Student: The target is the Lj965 prophage protein from Bacillales, or possibly one domain of it: MLLSQNDADELLSMIKKIRETSPINFPKLGKSVQMEATSANETVKFVFDVNRKGTLKVTKVTYQTRYQKSVILLRLDIDGPEHLNPDGTIIPCPHIHVYREGFDDSWAFPLDKEIKTDASDLLQVLSDFLDYNKVVDRPPILYTGGGLFDDHEG

The starting design is a 64-residue minibinder: MKLRVLRARLFRERGVWMVSLKVEDDDGELKTYIGPLNDDRFPKEIRELIEVNWDRLPFEVVEQ

Predicted structure:
């Protein structure tokens, strides 16, 4: 699906609502979770993904926004490999990929230039990622059990 | 049930007060929660912690 830049910018900027009414469980290592969402008037559909599959690193997570279940608008990577942008620039992780017409999600930017968050707190990252996506009326996010790293930066 | 609060933070997103909690239960299991301060969908023990023990929580408040 080809998405014009003007359409992509509109999709990124619109107010969104998560359809799930129950609390969202942050995925355990090796798992993923999806959240269905809509525009405020419910005419546009989005999916938010939190993915911890395919890794043994407890700190590695990908958060992404998809339009119509297929077009990646945003992809936020924590504790993954560095990224080579189309212009040859190397972007360290953590970073966020942003859709650009003609490039899909191949452009990435340092996370701290785009989203004010704490990259060592994976639930905080999810909350701030949803805020960056203009999500309102969202349920609590919870993680029960061990496995998230302790943060001691203080 | 006894929960030891390891970290508590208040912050605002889109005009809504949010709470972030890290707690440890009696078995030493870590539990992490984040969401709107007044949301009634938090687990019962967490809702009670927020409402009953508000003044005693070690909140770090992040203002905009």
């Amino acid at each position: 699906m080809l998405l014009s830049q003007n359409d992509a910018d509109e999709l990124l900027s619109m107010i969104k609502k998560i359809r799930e009414t129950s609390p969202i469980n942050f995925p355990k290592l090796g798992k993923s979770v999806q959240m269905e969402a809509t525009s405020a008037n419910e005419t546009v559909k989005f999916v938010f993904d939190v993915n911890r599959k395919g890794t043994l690193k407890v700190t590695k997570v990908t958060y992404q926004t998809r339009y119509q279940k297929s077009v990646i608008l945003l992809r936020l990577d924590i504790d993954g490999p560095e990224h080579l942008n189309p212009d040859g620039t190397i972007i360290p992780c953590p970073h966020i990929h942003v859709y650009r017409e003609g490039f899909d999600d191949s452009w990435a930017f340092p996370l701290d230039k785009e989203i004010k968050t704490d990259a060592s707190d994976l639930l905080q990252v999810l909350s701030d990622f949803l805020d960056y996506n203009k999500v309102v009326d969202r349920p609590p996010i919870l993680y029960t059990g061990g496995g998230l790293f302790d943060d001691h930066e203080g | 049930m006894k929960l030891r609060v390891l970290r508590a933070r208040l912050f605002r997103e889109r005009g809504v007060w949010m709470v972030s909690l890290k707690v440890e239960d009696d078995d030493g299991e870590l539990k992490t929660y984040i969401g709107p301060l007044n949301d009634d969908r938090f687990p019962k023990e967490i809702r009670e912690l927020i409402e009953v023990n508000w003044d005693r929580l070690p909140f770090e408040v992040v203002e905009q």

Where do they meet?

Tutor: At a target helix carrying L123, Q124, S127, D128 and D131, a strand from I141 to Y143, and nearby loops. The binder's third strand pairs with that strand through backbone hydrogen bonds at T32 and I34. Its first strand faces the helix, and its loop around R41 lies against target P139 and P140. All the structures and outcomes here are computed predictions of the interface, not measurements.

Student: What does K31R do, in the binder's third strand?

Tutor: Predicted binding improves, making this the running best. The lysine only grazes target Y143, while arginine brushes T144 too. Its longer reach may help, though such light contacts explain little.

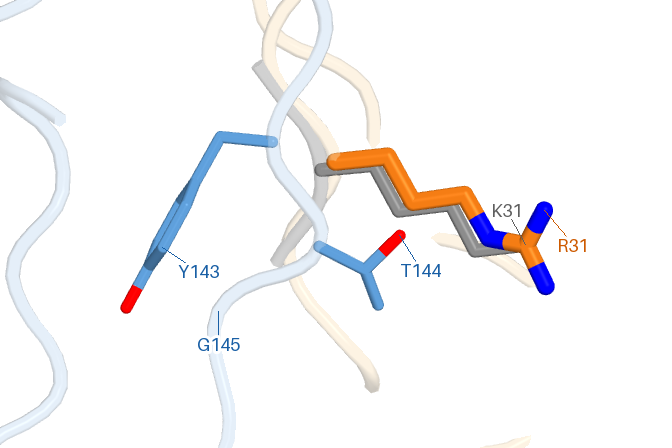
K31R near target Y143, T144 and G145, with the old side chain gray, the new one orange and target residues blue. Only one of the repeated predictions is pictured each time, with dashes for its possible hydrogen bonds; the text goes by what most predictions agree on, which may be fewer bonds.

Student: And L30I, next door?

Tutor: Predicted binding is essentially unchanged, so L30 stays. Both residues hydrogen-bond to target G145 through the backbone, which either side chain allows.

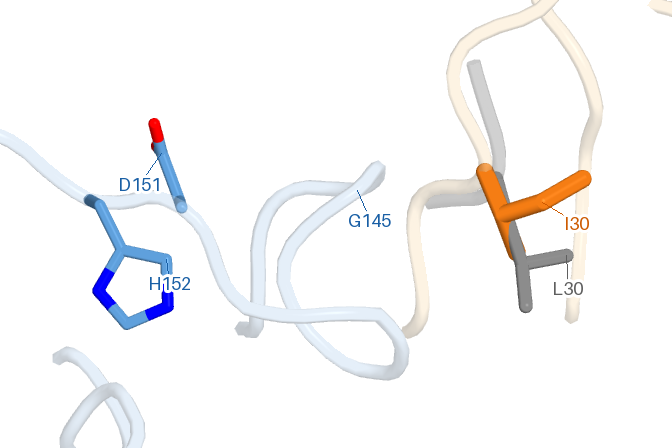
L30I with target G145, D151 and H152.

Student: What about R14E, in the loop after the first strand?

Tutor: It sharply reduces predicted binding. R14 rests against target D131 and K134 and forms a salt bridge with D131. With glutamate, no reliable pose emerges, plausibly because that attraction becomes repulsion.

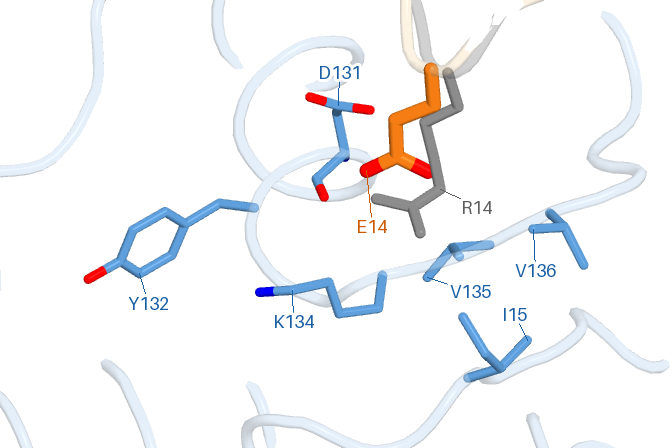
R14E laid onto the earlier pose, with target D131, Y132 and K134.

Student: How does R41I fare, in another binder loop?

Tutor: Predicted binding is greatly reduced. R41 lies along target P23, P139 and P140 and hydrogen-bonds to the backbone of T21. Isoleucine is shorter and its side chain cannot donate that bond, which may be why the mutant has no dependable placement.

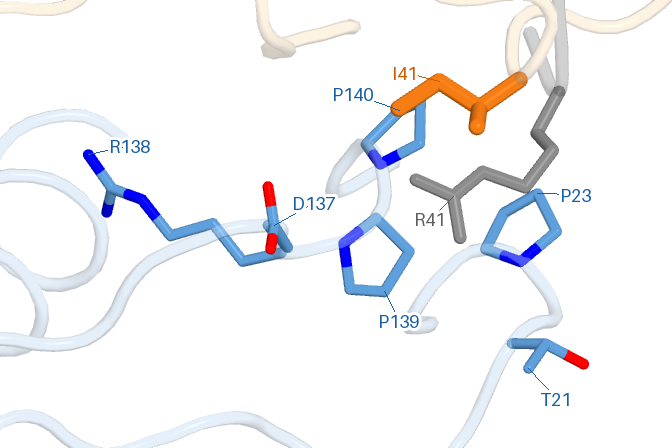
R41I laid onto the earlier pose, with target T21, P23, P139 and P140.

Student: What happens with R31L?

Tutor: Predicted binding is reduced. R31 only skims target Y143 and T144, yet with leucine the pose becomes uncertain. Those faint contacts don't account for the loss.

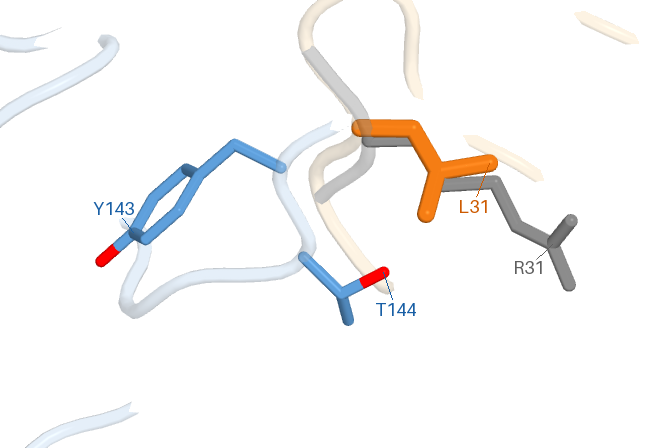
R31L with target Y143 and T144.

Student: And R9T, in the first strand?

Tutor: That brings a large reduction in predicted binding. R9 forms a salt bridge with target D121, and short, neutral threonine cannot replace it. The mutant has no trustworthy pose, suggesting that this charge pair helps anchor the binder.

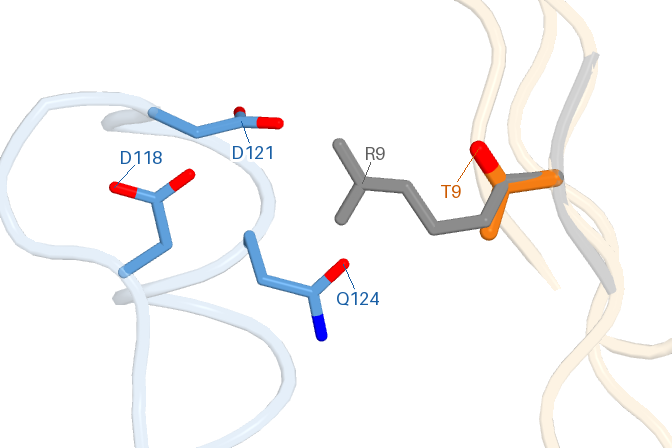
R9T laid onto the earlier pose, with target D118, D121 and Q124.

Student: What about R9Y/R14M/I34K together?

Tutor: Predicted binding falls steeply, and no clear pose remains. The mutant removes the arginines that pair with target D121 and D131. It also puts a charge where I34 nestles against target L123, Q124, S127 and I141. Burying lysine is usually costly, but no single change can be blamed.

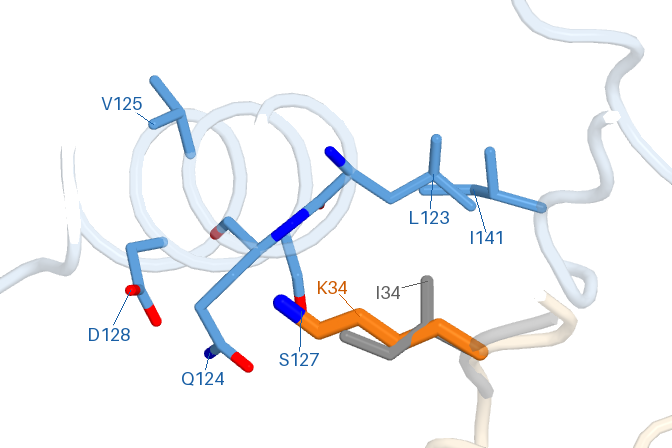
I34K laid onto the earlier pose, with target L123, Q124, S127 and I141.

Student: What does M18E do, in the second strand?

Tutor: It reduces predicted binding. M18 has only glancing contact with target S127 and R138, and the glutamate mutant cannot be placed with confidence. Extra negative charge near an acidic helix might be unwelcome, but the contacts don't settle it.

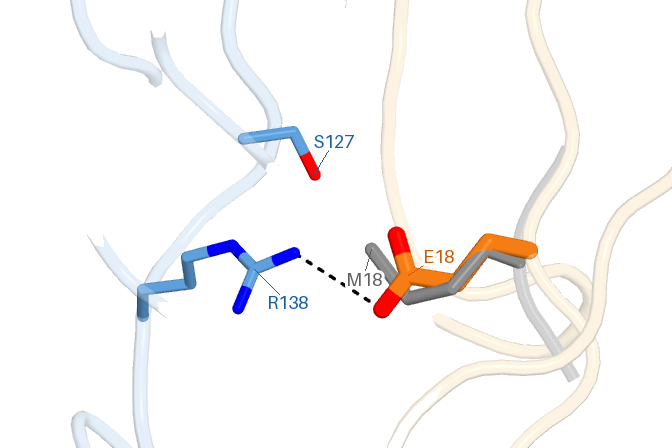
M18E with target S127 and R138.

Student: And R31I?

Tutor: Predicted binding is much reduced. Arginine's light touch on target Y143 and T144 gives way to an uncertain pose. Isoleucine generally suits strands, so with leucine also losing, I infer that this position dislikes compact, branched hydrophobic side chains.

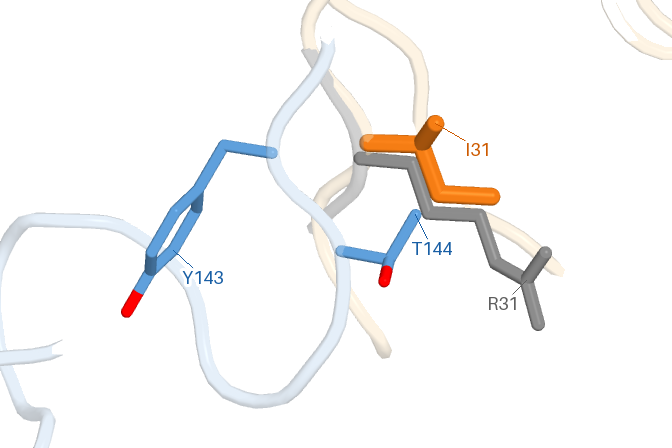
R31I with target Y143 and T144.

Student: How about V62R, in the fourth strand?

Tutor: Predicted binding is improved, and this becomes the running best. Valine has no lasting contact with the target. Arginine reaches across to form a salt bridge with target D128, lie against Q124 and hydrogen-bond to the backbone of K116. Length and positive charge seem to bring an idle position into the interface.

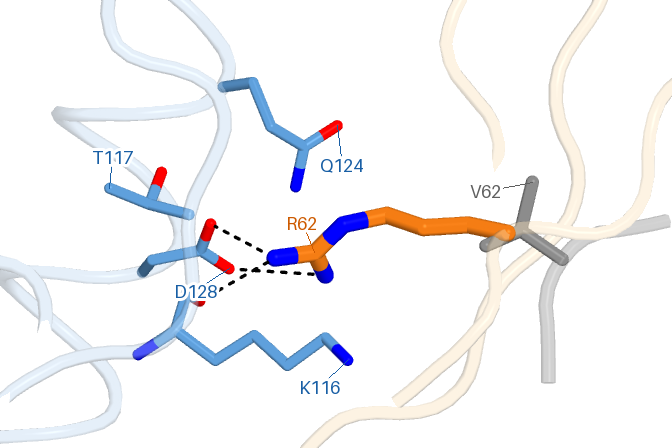
V62R with target K116, T117, Q124 and D128.

Student: What comes of R14M/R31A/R41L?

Tutor: Predicted binding drops heavily, with no credible pose. Gone are the arginines that meet target D131 and K134, brush Y143 and T144, and hydrogen-bond to the backbones of T21 and R138. Each position has already suffered from a different single change, but their shares here can't be separated.

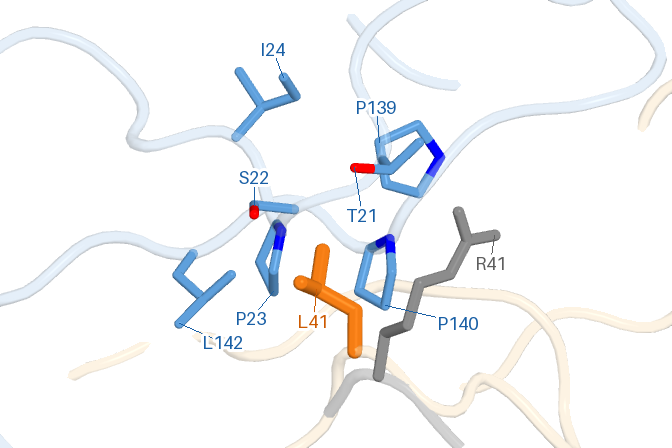
R41L laid onto the earlier pose, with target T21, P23, P139 and P140.

Student: And Y33W, in the third strand?

Tutor: This improves predicted binding and is carried forward. Tyrosine sits against target L142, whereas tryptophan spans P23, P140 and L142. Its larger ring probably covers that nonpolar patch better. Other contacts adjust: binder R31 settles onto L142, for example, while binder R41 leaves P23, I34 leaves I141 and P43 leaves L142.

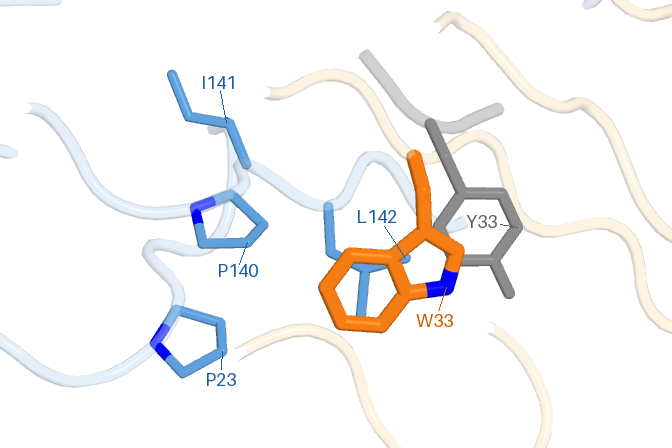
Y33W with target P23, P140, I141 and L142.

Student: What about R31Y/P36A, along the same strand?

Tutor: Predicted binding improves, so the pair joins the running best. Y31 lies on target L142 and T144, as arginine did. P36 grazed target R138, while alanine makes no consistent contact, and binder W33 and I34 now both meet target I141. Removing proline might relax the strand, but neither change is isolated. Position 31 can apparently do without a charge here.

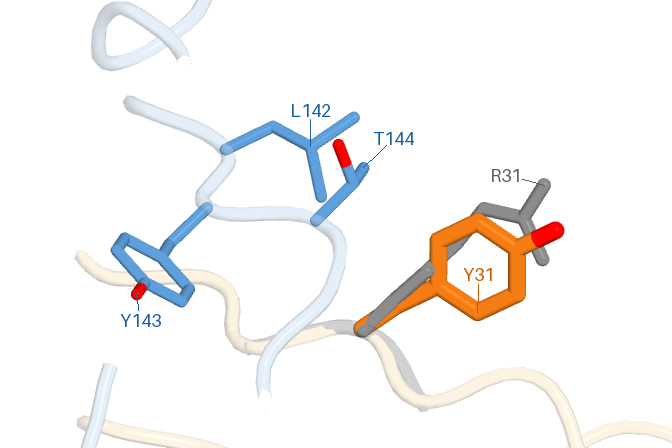
R31Y with target L142, Y143 and T144.

Student: How does S20L/L30I/Y31R compare?

Tutor: It is predicted to improve binding, and it becomes the running best. In the second strand, L20 barely reaches target Q124, just like serine. I30 trades the backbone bond with target G145 for light contact with Y143 and T144. R31 keeps target L142 but loses its packing on T144, while binder F11 leaves S127 and W33 leaves I141. These contacts don't explain the gain, and no one change can take the credit.

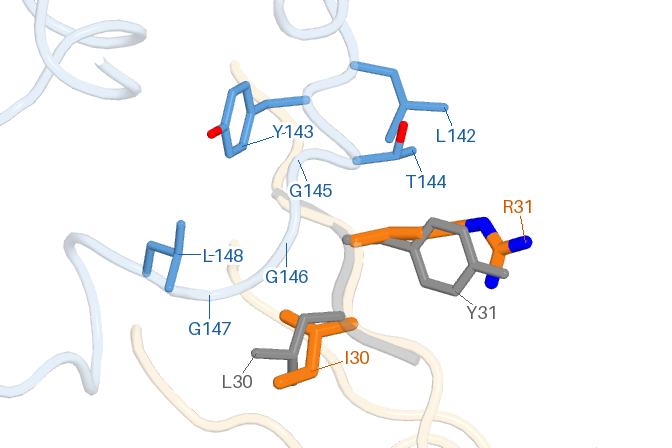
L30I/Y31R with target L142, Y143, T144 and G145.

Student: What does F11R do, in the first strand?

Tutor: Predicted binding is reduced. Phenylalanine lies against target Q124, which arginine hardly reaches. Nearby, binder E13 gains a hydrogen bond to Q124 but loses its packing on S127 and D131 and its salt bridge with R138. The ring's fit seems to matter more here than another positive charge.

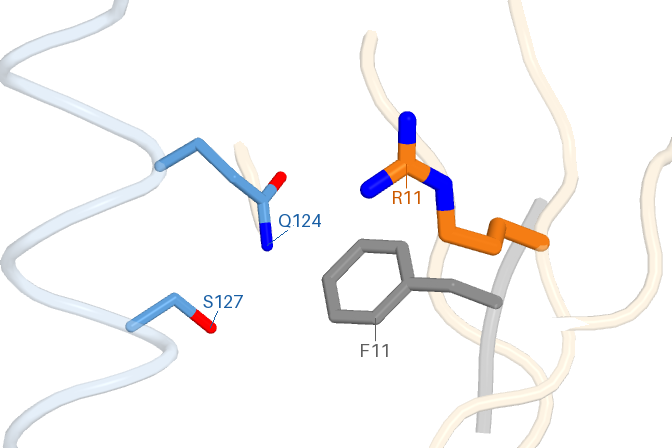
F11R with target Q124 and S127.

Student: And R14T/D39E, both in loops?

Tutor: Predicted binding is strongly reduced, and the pose shifts. R14 leaned on target K134, but threonine holds no steady contact. D39 sat against target P140, whereas glutamate just brushes L84. Binder E13 also loses its packing on target S127. Either change, or both, could be responsible.

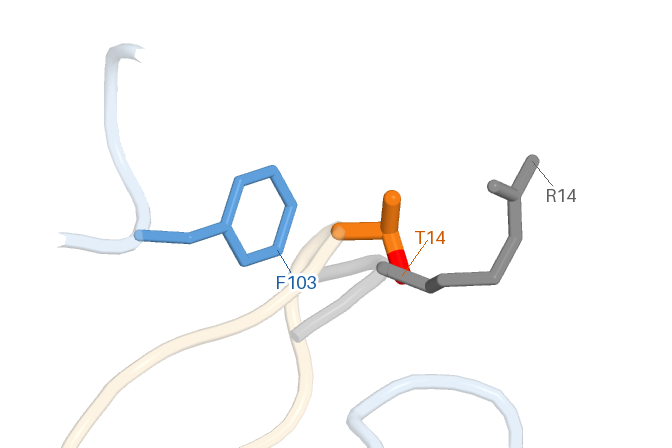
R14T with target F103, the old binder laid onto the new pose.

Student: Which design is best overall?

Tutor: The one carrying S20L/L30I/K31R/Y33W/P36A/V62R, whose predicted binding is greatly improved over the start, with a confidently modelled interface: MKLRVLRARLFRERGVWMVLLKVEDDDGEIRTWIGALNDDRFPKEIRELIEVNWDRLPFEVREQ

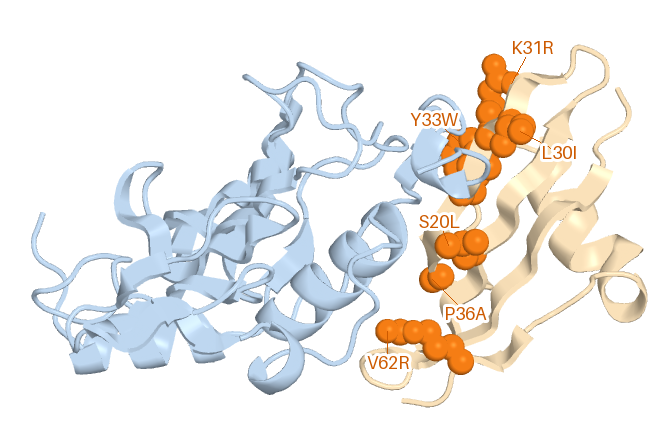
The whole final complex, with the target pale blue, the binder pale orange and side chains that differ from the start as orange spheres.

Student: So what does this target want from a binder?

Tutor: The predictions favor a paired strand with nonpolar packing, surrounded by well-placed arginines. Binder T32 and I34 bond to the backbones of target Y143 and I141, with I34 tucked against the helix. A large aromatic at binder position 33 covers target P23, P140 and L142. Position 31 suits a far-reaching side chain: arginine, or perhaps tyrosine.

Arginine is also favored at binder position 9 for target D121, at 62 for D128, at 14 beside D131 and K134, and at 41 for D137 and the neighboring backbone and prolines. Binder F11 is worth keeping against target Q124, as is E13, which pairs with R138.

The predictions argue against shortening or neutralizing those arginines, glutamate at binder 14 or 18, leucine or isoleucine at 31, and, less certainly, lysine at 34. Nor does positive charge help everywhere: position 11 does better with its ring.